Researcher: The target is a helix-turn-helix protein from Pelotomaculum: MRPTALKLARIKAGLRQNEVSSATGIAITTLSRLENRKARPSLMVLQKLSKVLNTPLDQLAQDYPIKEAQ

The starting antibody Fv, its heavy (HC) and light (LC) chains each numbered sequentially, is: VH: QVQLQQPGTELVNPGASLKMSCKTSGYTFTDYFMHWVKQTPGQGLEWIGAILPGGSYTSYSQKFKGKATLTTDTSSSTAYMQLSSLTSEDSAVYYCARWKGYKAHYWGQGTSVTVSS VL: QIVLTQSPSSLAVSVGEKVTLSCKSSQSLSIGDGKYINLAWYQQKSGRSPKLLLHWGYSRASGVPDRFTGSGSGTDFTLTISSVKAEDLAVYYCQQSFKNPRTFGGGTKLEIK

Here is the predicted structure of the unmutated complex.
């Protein structure tokens, strides 16, 4: 399965999960679940990640299906 | 099936504003970002911006800030783009496209805008 | 912004020939170990909207024939049509989503002799 856009954006930024967690206040376990498609982020979480990772929010949002069909 | 319906042709006067529609069906409108793309004859495709229906997110190409305004009406599952202060340089075909991540899966048929002078 | 340069601007080939279209980026579009490429290819026939052919540099969209393949990494990418059919008459665009604004190449017009 292809890595999430969130994981790819973090790698592109050269950041570890703990660094993103520190910069955003998002728990490291939540970040790990988001990167592995085990959770769905709120719009506010996506805004924080978009800012820290310098990545468009719509790109980060692509991997979080409501029904898996999307 | 996913459908994005756009009006076919708009003829407008210089200096006017134009608000064009993109009516959607076949999917949950608020689950996907809507993007807009300009195509001029012989010049190719330019990304204008993106909007999340039902949310407070828009993103614009710097070139189109102040020219284009993206809105949605979730009750009618319709996205809109308004172009202001029209000039002949705005004559183009404008597409709405439902973007999935890094790619535009579904495109409207396009609205051909002619700014007469 | 990221500039995509496509070449040639046009070409004409006979049915059954192999065609290779180039897209060069002003910046690398590869992520991680180079397998993940923020590049898409579109086909646009006259009077029609663009149609997605490939995404992630080489993954075919649903319903796209296997004669269309993509390759490349870093800044240099190609679209290959292994055996051109008359219906492949179109303009082909590459497009990056590596960063905003998203940009398109200028296109390559494929004509059939």
């Amino acid at each position: 399965m292809r890595p999430t856009a969130l994981k790819l954006a973090r790698i592109k930024a050269g950041l570890r999960q703990n660094e993103v967690s520190s910069a955003t206040g998002i728990a490291i376990t939540t970040l790990s679940r988001l990167e592995n498609r085990k959770a769905r982020p709120s719009l506010m979480v996506l805004q924080k990640l978009s800012k820290v990772l310098n990545t468009p929010l719509d790109q980060l949002a692509q991997d979080y299906p409501i029904k898996e069909a999307q | 099936q996913v459908q994005l319906q756009q009006p076919g042709t708009e003829l407008v006067n210089p200096g006017a504003s134009l608000k064009m529609s993109c009516k959607t069906s076949g999917y949950t409108f608020t689950d996907y970002f809507m993007h807009w793309v300009k195509q001029t004859p012989g010049q190719g495709l330019e990304w204008i911006g993106a909007i999340l229906p039902g949310g407070s997110y828009t993103s614009y190409s710097q070139k189109f800030k102040g020219k284009a305004t993206l809105t949605t009406d979730t009750s009618s599952s319709t996205a809109y783009m308004q172009l202001s202060s029209l000039t002949s340089e705005d004559s183009a075909v404008y597409y709405c496209a439902r973007w999935k991540g890094y790619k535009a899966h579904y495109w409207g048929q396009g609205t051909s805008v002619t700014v007469s002078s | 912004q990221i500039v995509l340069t496509q070449s040639p601007s046009s070409l004409a080939v006979s049915v059954g020939e192999k065609v290779t279209l180039s897209c060069k980026s002003s910046q690398s579009l590869s992520i991680g170990d180079g397998k993940y490429i923020n590049l898409a290819w579109y086909q646009q026939k006259s009077g029609r909207s663009p149609k997605l052919l490939l995404h992630w540099g080489y993954s075919r969209a649903s319903g796209v024939p296997d004669r269309f393949t993509g390759s490349g990494s870093g800044t240099d990418f190609t679209l290959t049509i292994s055996s051109v059919k008359a219906e492949d008459l179109a303009v082909y665009y590459c497009q990056q989503s590596f960063k905003n604004p998203r940009t398109f190449g200028g296109g390559t017009k494929l004509e059939i002799k």

Modeller: All the structures and outcomes here are computed, not measured.

Researcher: Does the LC I31T/G32F/F98L candidate bind more or less avidly than the starting design?

Modeller: Far less avidly, by prediction. Originally, LC I31 rests against target L8 and K12, LC G32 grazes I11, and LC F98 lies against K12. The candidate has no reliable pose, so the culprit is unclear. The starting design remains the incumbent.

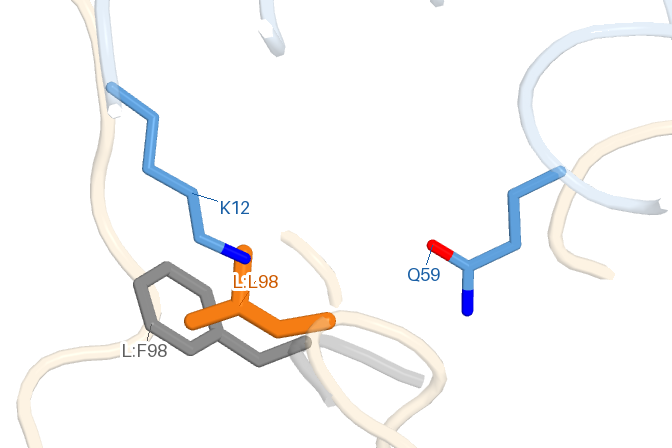
LC F98L, overlaid on the earlier pose near target K12 and Q59, with the old side chain gray, the new one orange and target residues blue. Only one of the repeated predictions is pictured each time, with dashes for its possible hydrogen bonds; the text counts only contacts that most of the models share.

Researcher: Say we make HC G101A with LC R102S. Gain, loss or no real change?

Modeller: A predicted loss, with no dependable pose. HC G101 only brushes target Q59 and Q62, whereas LC R102 forms a salt bridge with D58. Serine cannot supply that charge, which may contribute.

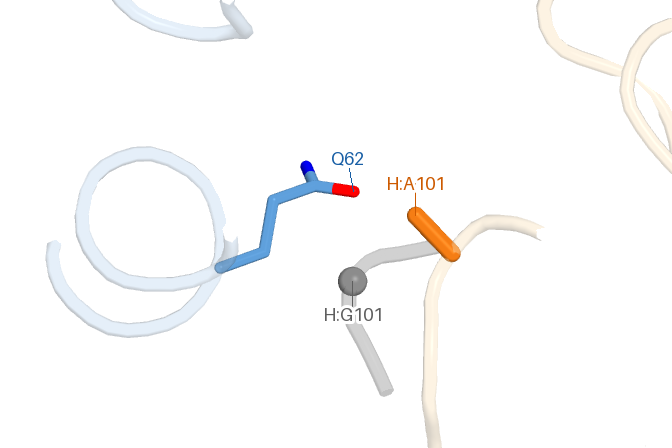
HC G101A, overlaid on the earlier pose beside target Q62.

Researcher: Does LC S59H make the binder stick better?

Modeller: No, predicted binding stays roughly where it was. The serine in CDR-L2 hydrogen-bonds to target R2, while histidine finds no lasting partner, and HC F33 leaves target A61. That hydrogen bond seems dispensable. The incumbent stays.

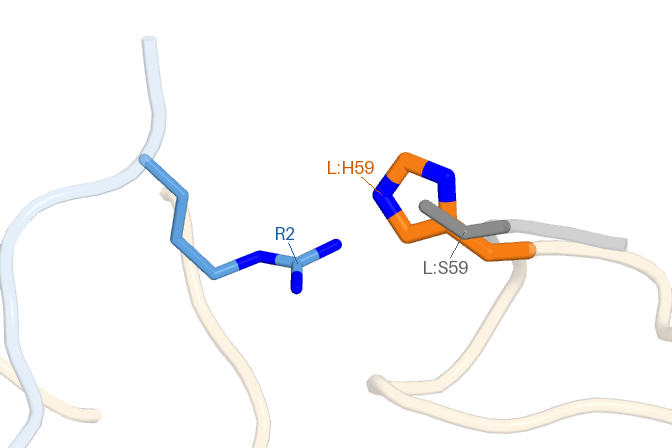
LC S59H with target R2.

Researcher: Is HC G101S/Y102W with LC I31V a tighter or weaker binder?

Modeller: Tighter in the model, making it the new incumbent. In CDR-H3, HC S101 meets target Q62 and hydrogen-bonds to D63, which glycine has no hydroxyl to do. HC W102 lies against R2, where tyrosine met Q59 and Q62. LC V31 adds I11 to its L8 and K12 contacts. The pose shifts, bringing HC D31 and Y32 onto target P65 and pairing the backbones of HC D31 and target I66, though HC H35 loses its hydrogen bond to D58. No single substitution can claim the credit.

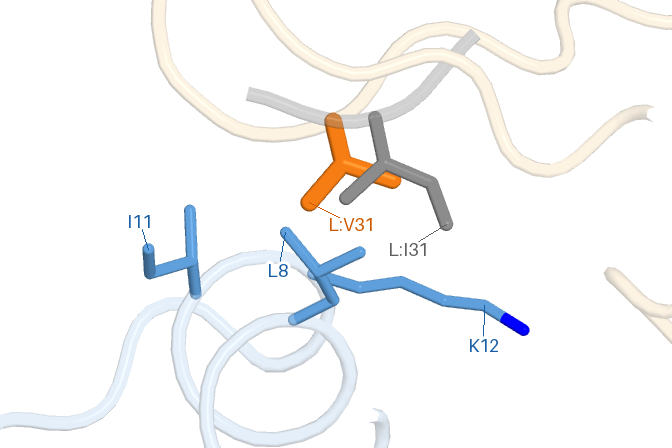
LC I31V with target L8, I11 and K12.

Researcher: Suppose we add LC R60W/R102N. Gain or loss?

Modeller: A large predicted loss, without a trustworthy pose. LC R60 hardly reaches target R2, so I suspect the removal of LC R102's salt bridge to D58, although a bulky new tryptophan could also interfere.

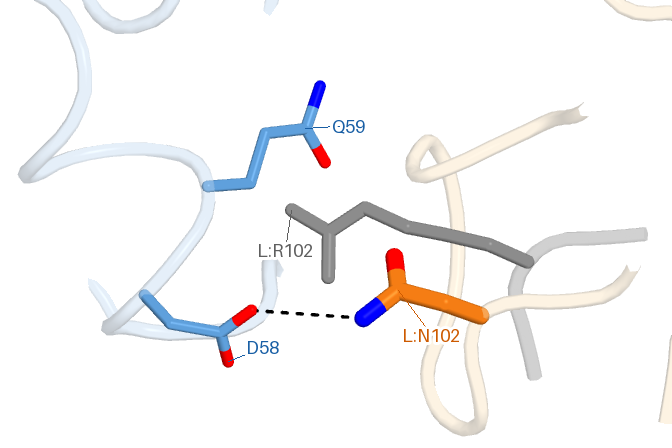
LC R102N with target D58 and Q59.

Researcher: Does HC S101Y with LC Y36L/S97L improve binding?

Modeller: No, binding is predicted to worsen. HC Y101 only skims target Q62 and D63, giving up the serine's hydrogen bond. LC L36 still meets P3 and L8, and LC L97 keeps the backbone bond to Q59, but LC F98 loses its backbone bond to K12.

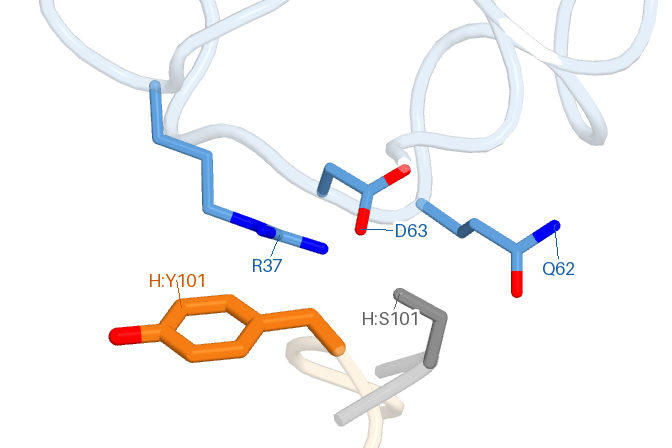
HC S101Y with target R37, Q62 and D63.

Researcher: Does LC G57A bind more or less avidly than the incumbent?

Modeller: Less avidly, the model says. Neither residue holds a target contact. HC Y57 gains a hydrogen bond to the target's L57 backbone, but LC V31 leaves K12 and LC S59 leaves R2. Perhaps CDR-L2 needs glycine's backbone freedom here.

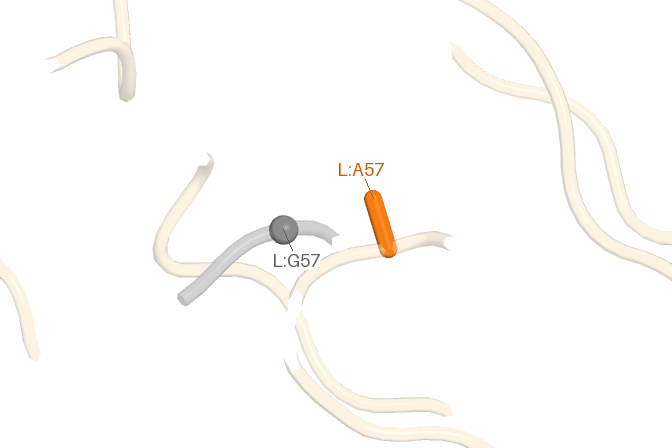
LC G57A, with no target residue close enough to draw.

Researcher: Say we put in LC R102K. Gain, loss or neither?

Modeller: A computed loss. Lysine keeps the salt bridge to target D58, but HC S101 loses its bond to D63, and LC V31 leaves I11 and K12. The shorter side chain may seat this binder differently despite its matching charge.

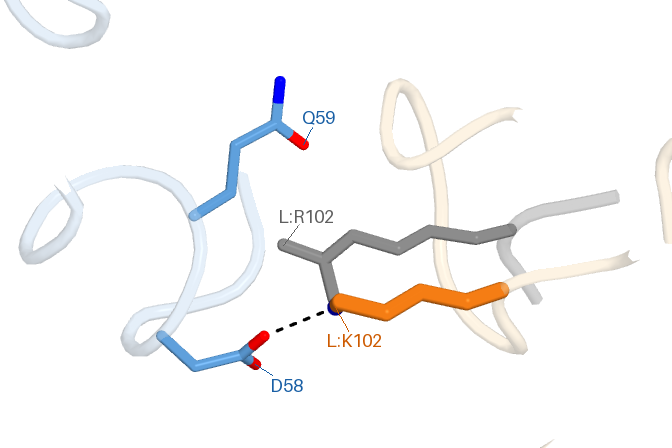
LC R102K with target D58 and Q59.

Researcher: Does LC F98Q help it stick?

Modeller: No, it weakens predicted binding. Glutamine keeps both the backbone hydrogen bond and the packing with target K12, so the contacts don't explain this. An aromatic ring may simply cover lysine's hydrocarbon stem better.

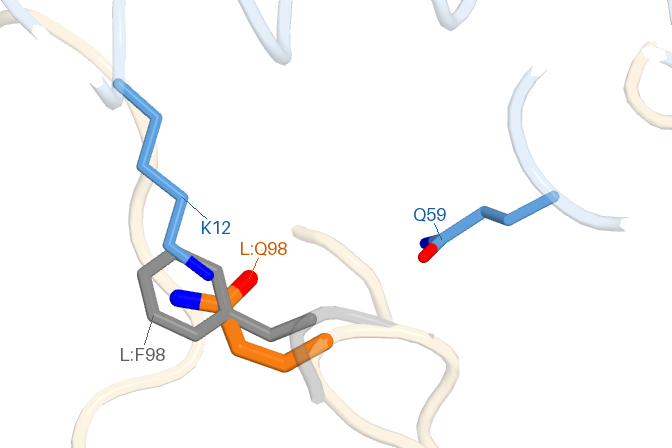
LC F98Q with target K12 and Q59.

Researcher: Is HC F33L/W99Y/S101L tighter or weaker?

Modeller: Much weaker by prediction, and no convincing pose emerges. In the incumbent, HC F33 spans target L57, D58, A61 and I66, HC W99 grazes Q62, and HC S101 bonds to D63. Losing either the broad ring or the serine hydroxyl could matter.

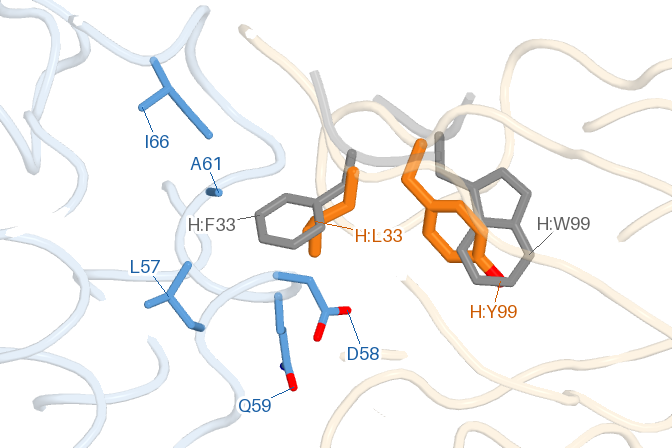
HC F33L/W99Y, overlaid on the earlier pose near target L57, D58, Q59, A61 and I66.

Researcher: Suppose we make HC Y32A/H35F. Gain, loss or no real change?

Modeller: No real change is predicted, so the incumbent stays. HC A32 gives up the tyrosine's contact with target P65, and HC F35 draws back from D58. As the pose shifts, HC D31 releases P65 and I66, and HC S101 its bond to D63. New packing appears to compensate: HC W99 against D58, and HC W102 against A5 and Q59.

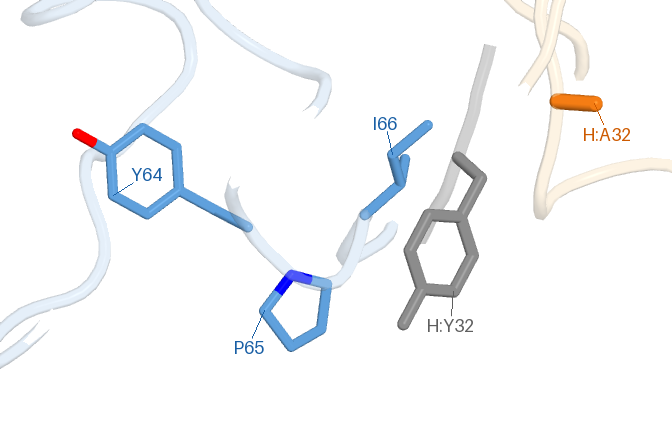
HC Y32A with target Y64, P65 and I66.

Researcher: Does HC S101Y alone improve binding?

Modeller: No, predicted binding falls. Tyrosine makes a backbone bond with target Q62 and leans on D63, but lacks the serine's hydrogen bond to it. HC W102 gains Q62, while LC S59 leaves R2. A short hydroxyl side chain seems better placed for that aspartate.

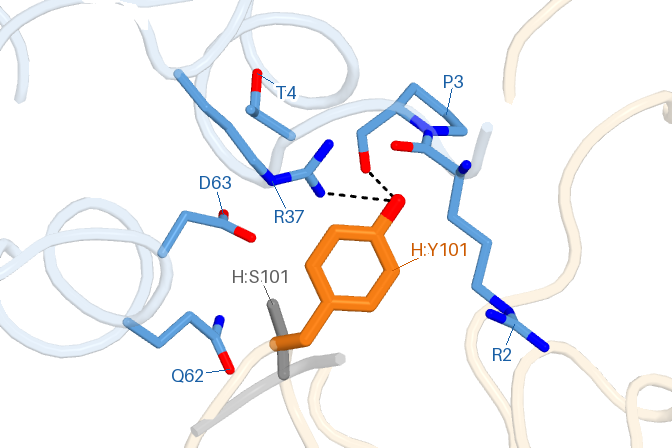
HC S101Y with target R2, Q62, D63 and their neighbours.

Researcher: Does LC A61Y/N100R/R102Y bind more or less avidly?

Modeller: Less avidly, as modelled. LC position 61 stays out of contact. LC R100 keeps target P56 and takes over the D58 salt bridge, while LC Y102, HC Y57 and HC S59 all hydrogen-bond to D58. However, HC W102 leaves R2 and LC V31 leaves K12. Extra bonds around one aspartate apparently cannot offset packing lost elsewhere.

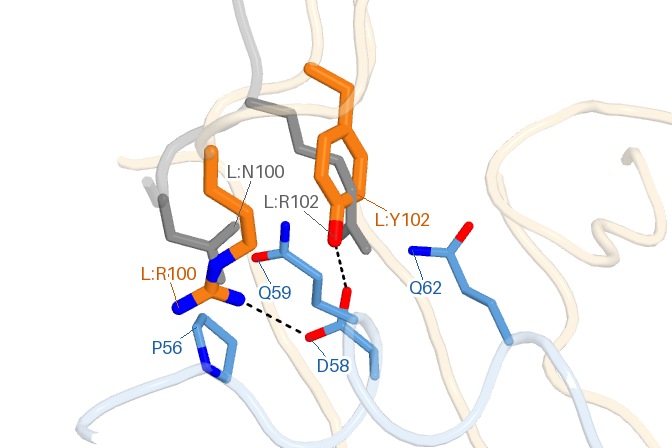
LC N100R/R102Y with target P56, D58, Q59 and Q62.

Researcher: Say we combine HC G54A/K100S with LC F98W. Gain or loss?

Modeller: A predicted gain, and this becomes the incumbent. HC S100 hydrogen-bonds to the backbone of target Q62, which the lysine only brushed. LC W98 keeps a ring against K12 but drops the backbone bond, and HC W102 leaves R2. HC position 54 makes no steady contact either way. The new bond or the larger ring could help, but neither is isolated.

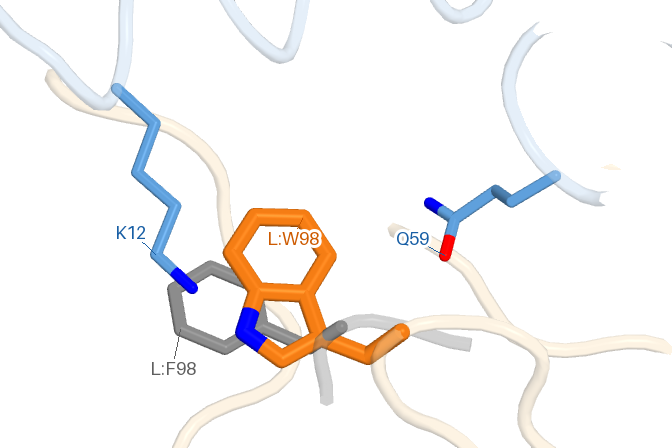
LC F98W with target K12 and Q59.

Researcher: Does HC F33R/S101Y with LC W98E stick better?

Modeller: No, it is predicted to be far worse, with no settled pose. Charges replace the rings at HC 33, over target L57, A61 and I66, and at LC 98, against K12. HC S101, which bonds to R2, Q62 and D63 in the incumbent, also goes. Any of these could contribute.

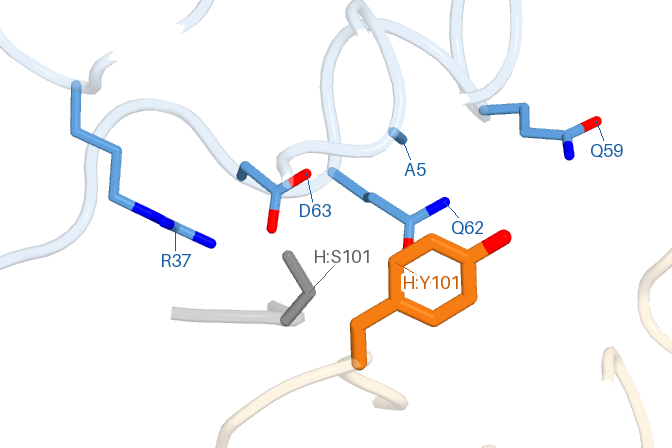
HC S101Y with target A5, R37, Q59, Q62 and D63.

Researcher: Is HC T30D/F33P with LC Y36N tighter or weaker?

Modeller: Far weaker in the prediction, and the pose is uncertain. HC T30 hydrogen-bonds to target E68, which aspartate might repel. Proline removes the HC F33 ring and constrains the backbone, while asparagine offers P3 and L8 less nonpolar surface than LC Y36 does.

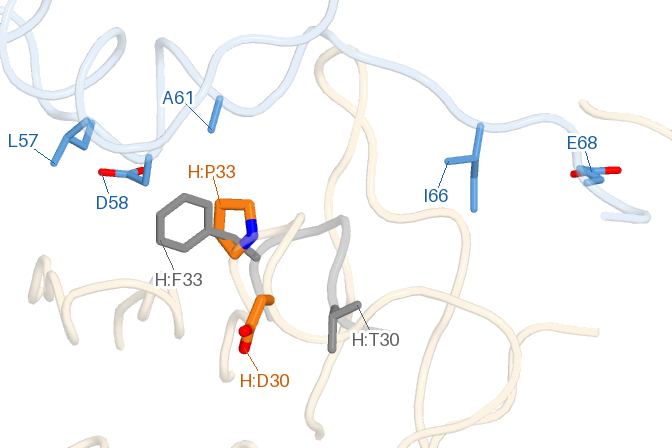
HC T30D/F33P with target L57, D58, A61, I66 and E68.

Researcher: Suppose we make LC G34S. Gain, loss or neither?

Modeller: A computed gain, so the incumbent takes it on. Glycine has no steady contact and serine only just reaches target L8, which hardly explains the result. Serine may steady CDR-L1.

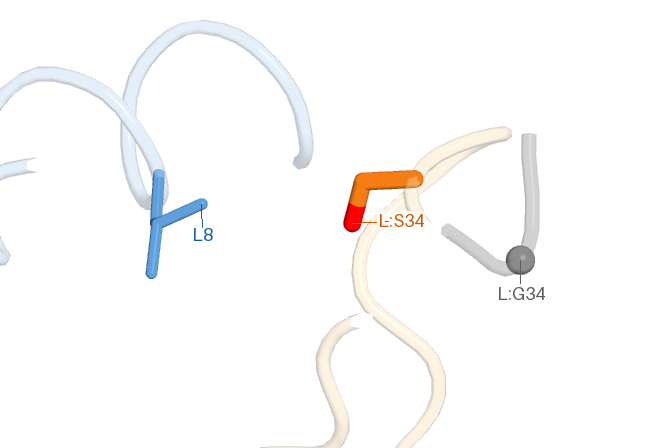
LC G34S near target L8, with the old binder overlaid on the new pose.

Researcher: Does HC K103D with LC R102K improve binding?

Modeller: Yes, predicted binding improves, and both substitutions are kept. LC K102 preserves the salt bridge to target D58, and HC position 103 has no steady contact before or after. HC W102 moves from D63 to P3, packing against it and bonding to its backbone, while HC S101 gains a backbone bond to Q62. Since LC R102K alone fared worse earlier, its effect probably depends on context, whether HC D103 or the intervening substitutions.

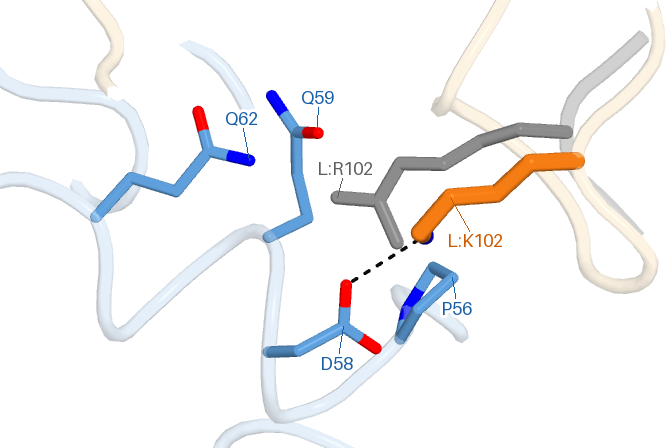
LC R102K with target P56, D58, Q59 and Q62.

Researcher: Which design is best overall?

Modeller: That one, carrying HC G54A/K100S/G101S/Y102W/K103D and LC I31V/G34S/F98W/R102K. Its interface is confidently modelled, and it is predicted to bind far better than the start: VH: QVQLQQPGTELVNPGASLKMSCKTSGYTFTDYFMHWVKQTPGQGLEWIGAILPAGSYTSYSQKFKGKATLTTDTSSSTAYMQLSSLTSEDSAVYYCARWSSWDAHYWGQGTSVTVSS VL: QIVLTQSPSSLAVSVGEKVTLSCKSSQSLSVGDSKYINLAWYQQKSGRSPKLLLHWGYSRASGVPDRFTGSGSGTDFTLTISSVKAEDLAVYYCQQSWKNPKTFGGGTKLEIK

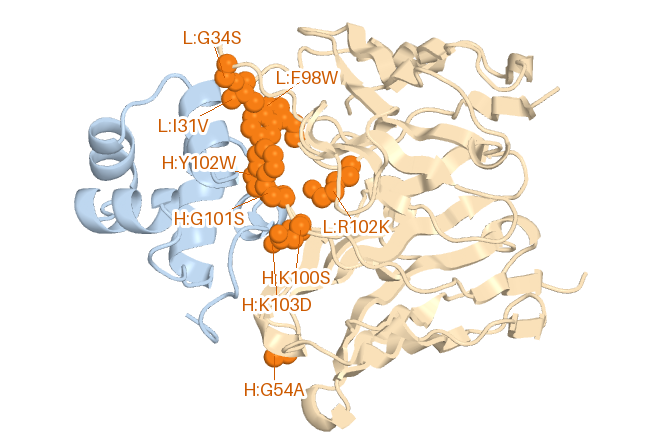
The final complex, with the target pale blue, the binder pale orange and side chains that differ from the start as orange spheres.

Researcher: What does this target want from a binder?

Modeller: The predictions favor a positive charge at LC 102 facing target D58, arginine or lysine depending on context, and an aromatic ring at HC 33 over L57 and A61. The helix bearing L8 and K12 suits nonpolar and aromatic cover from LC V31, Y36, W56 and W98. A small hydroxyl side chain at HC 101 reaches D63, HC W102 covers R2 and P3, and HC D31 pairs with R40 and the I66 backbone.

They disfavor tyrosine at HC 101, glutamine at LC 98 and alanine at LC 57. Every candidate that removes the HC F33 ring or the LC 102 charge also fares worse, though always alongside other substitutions.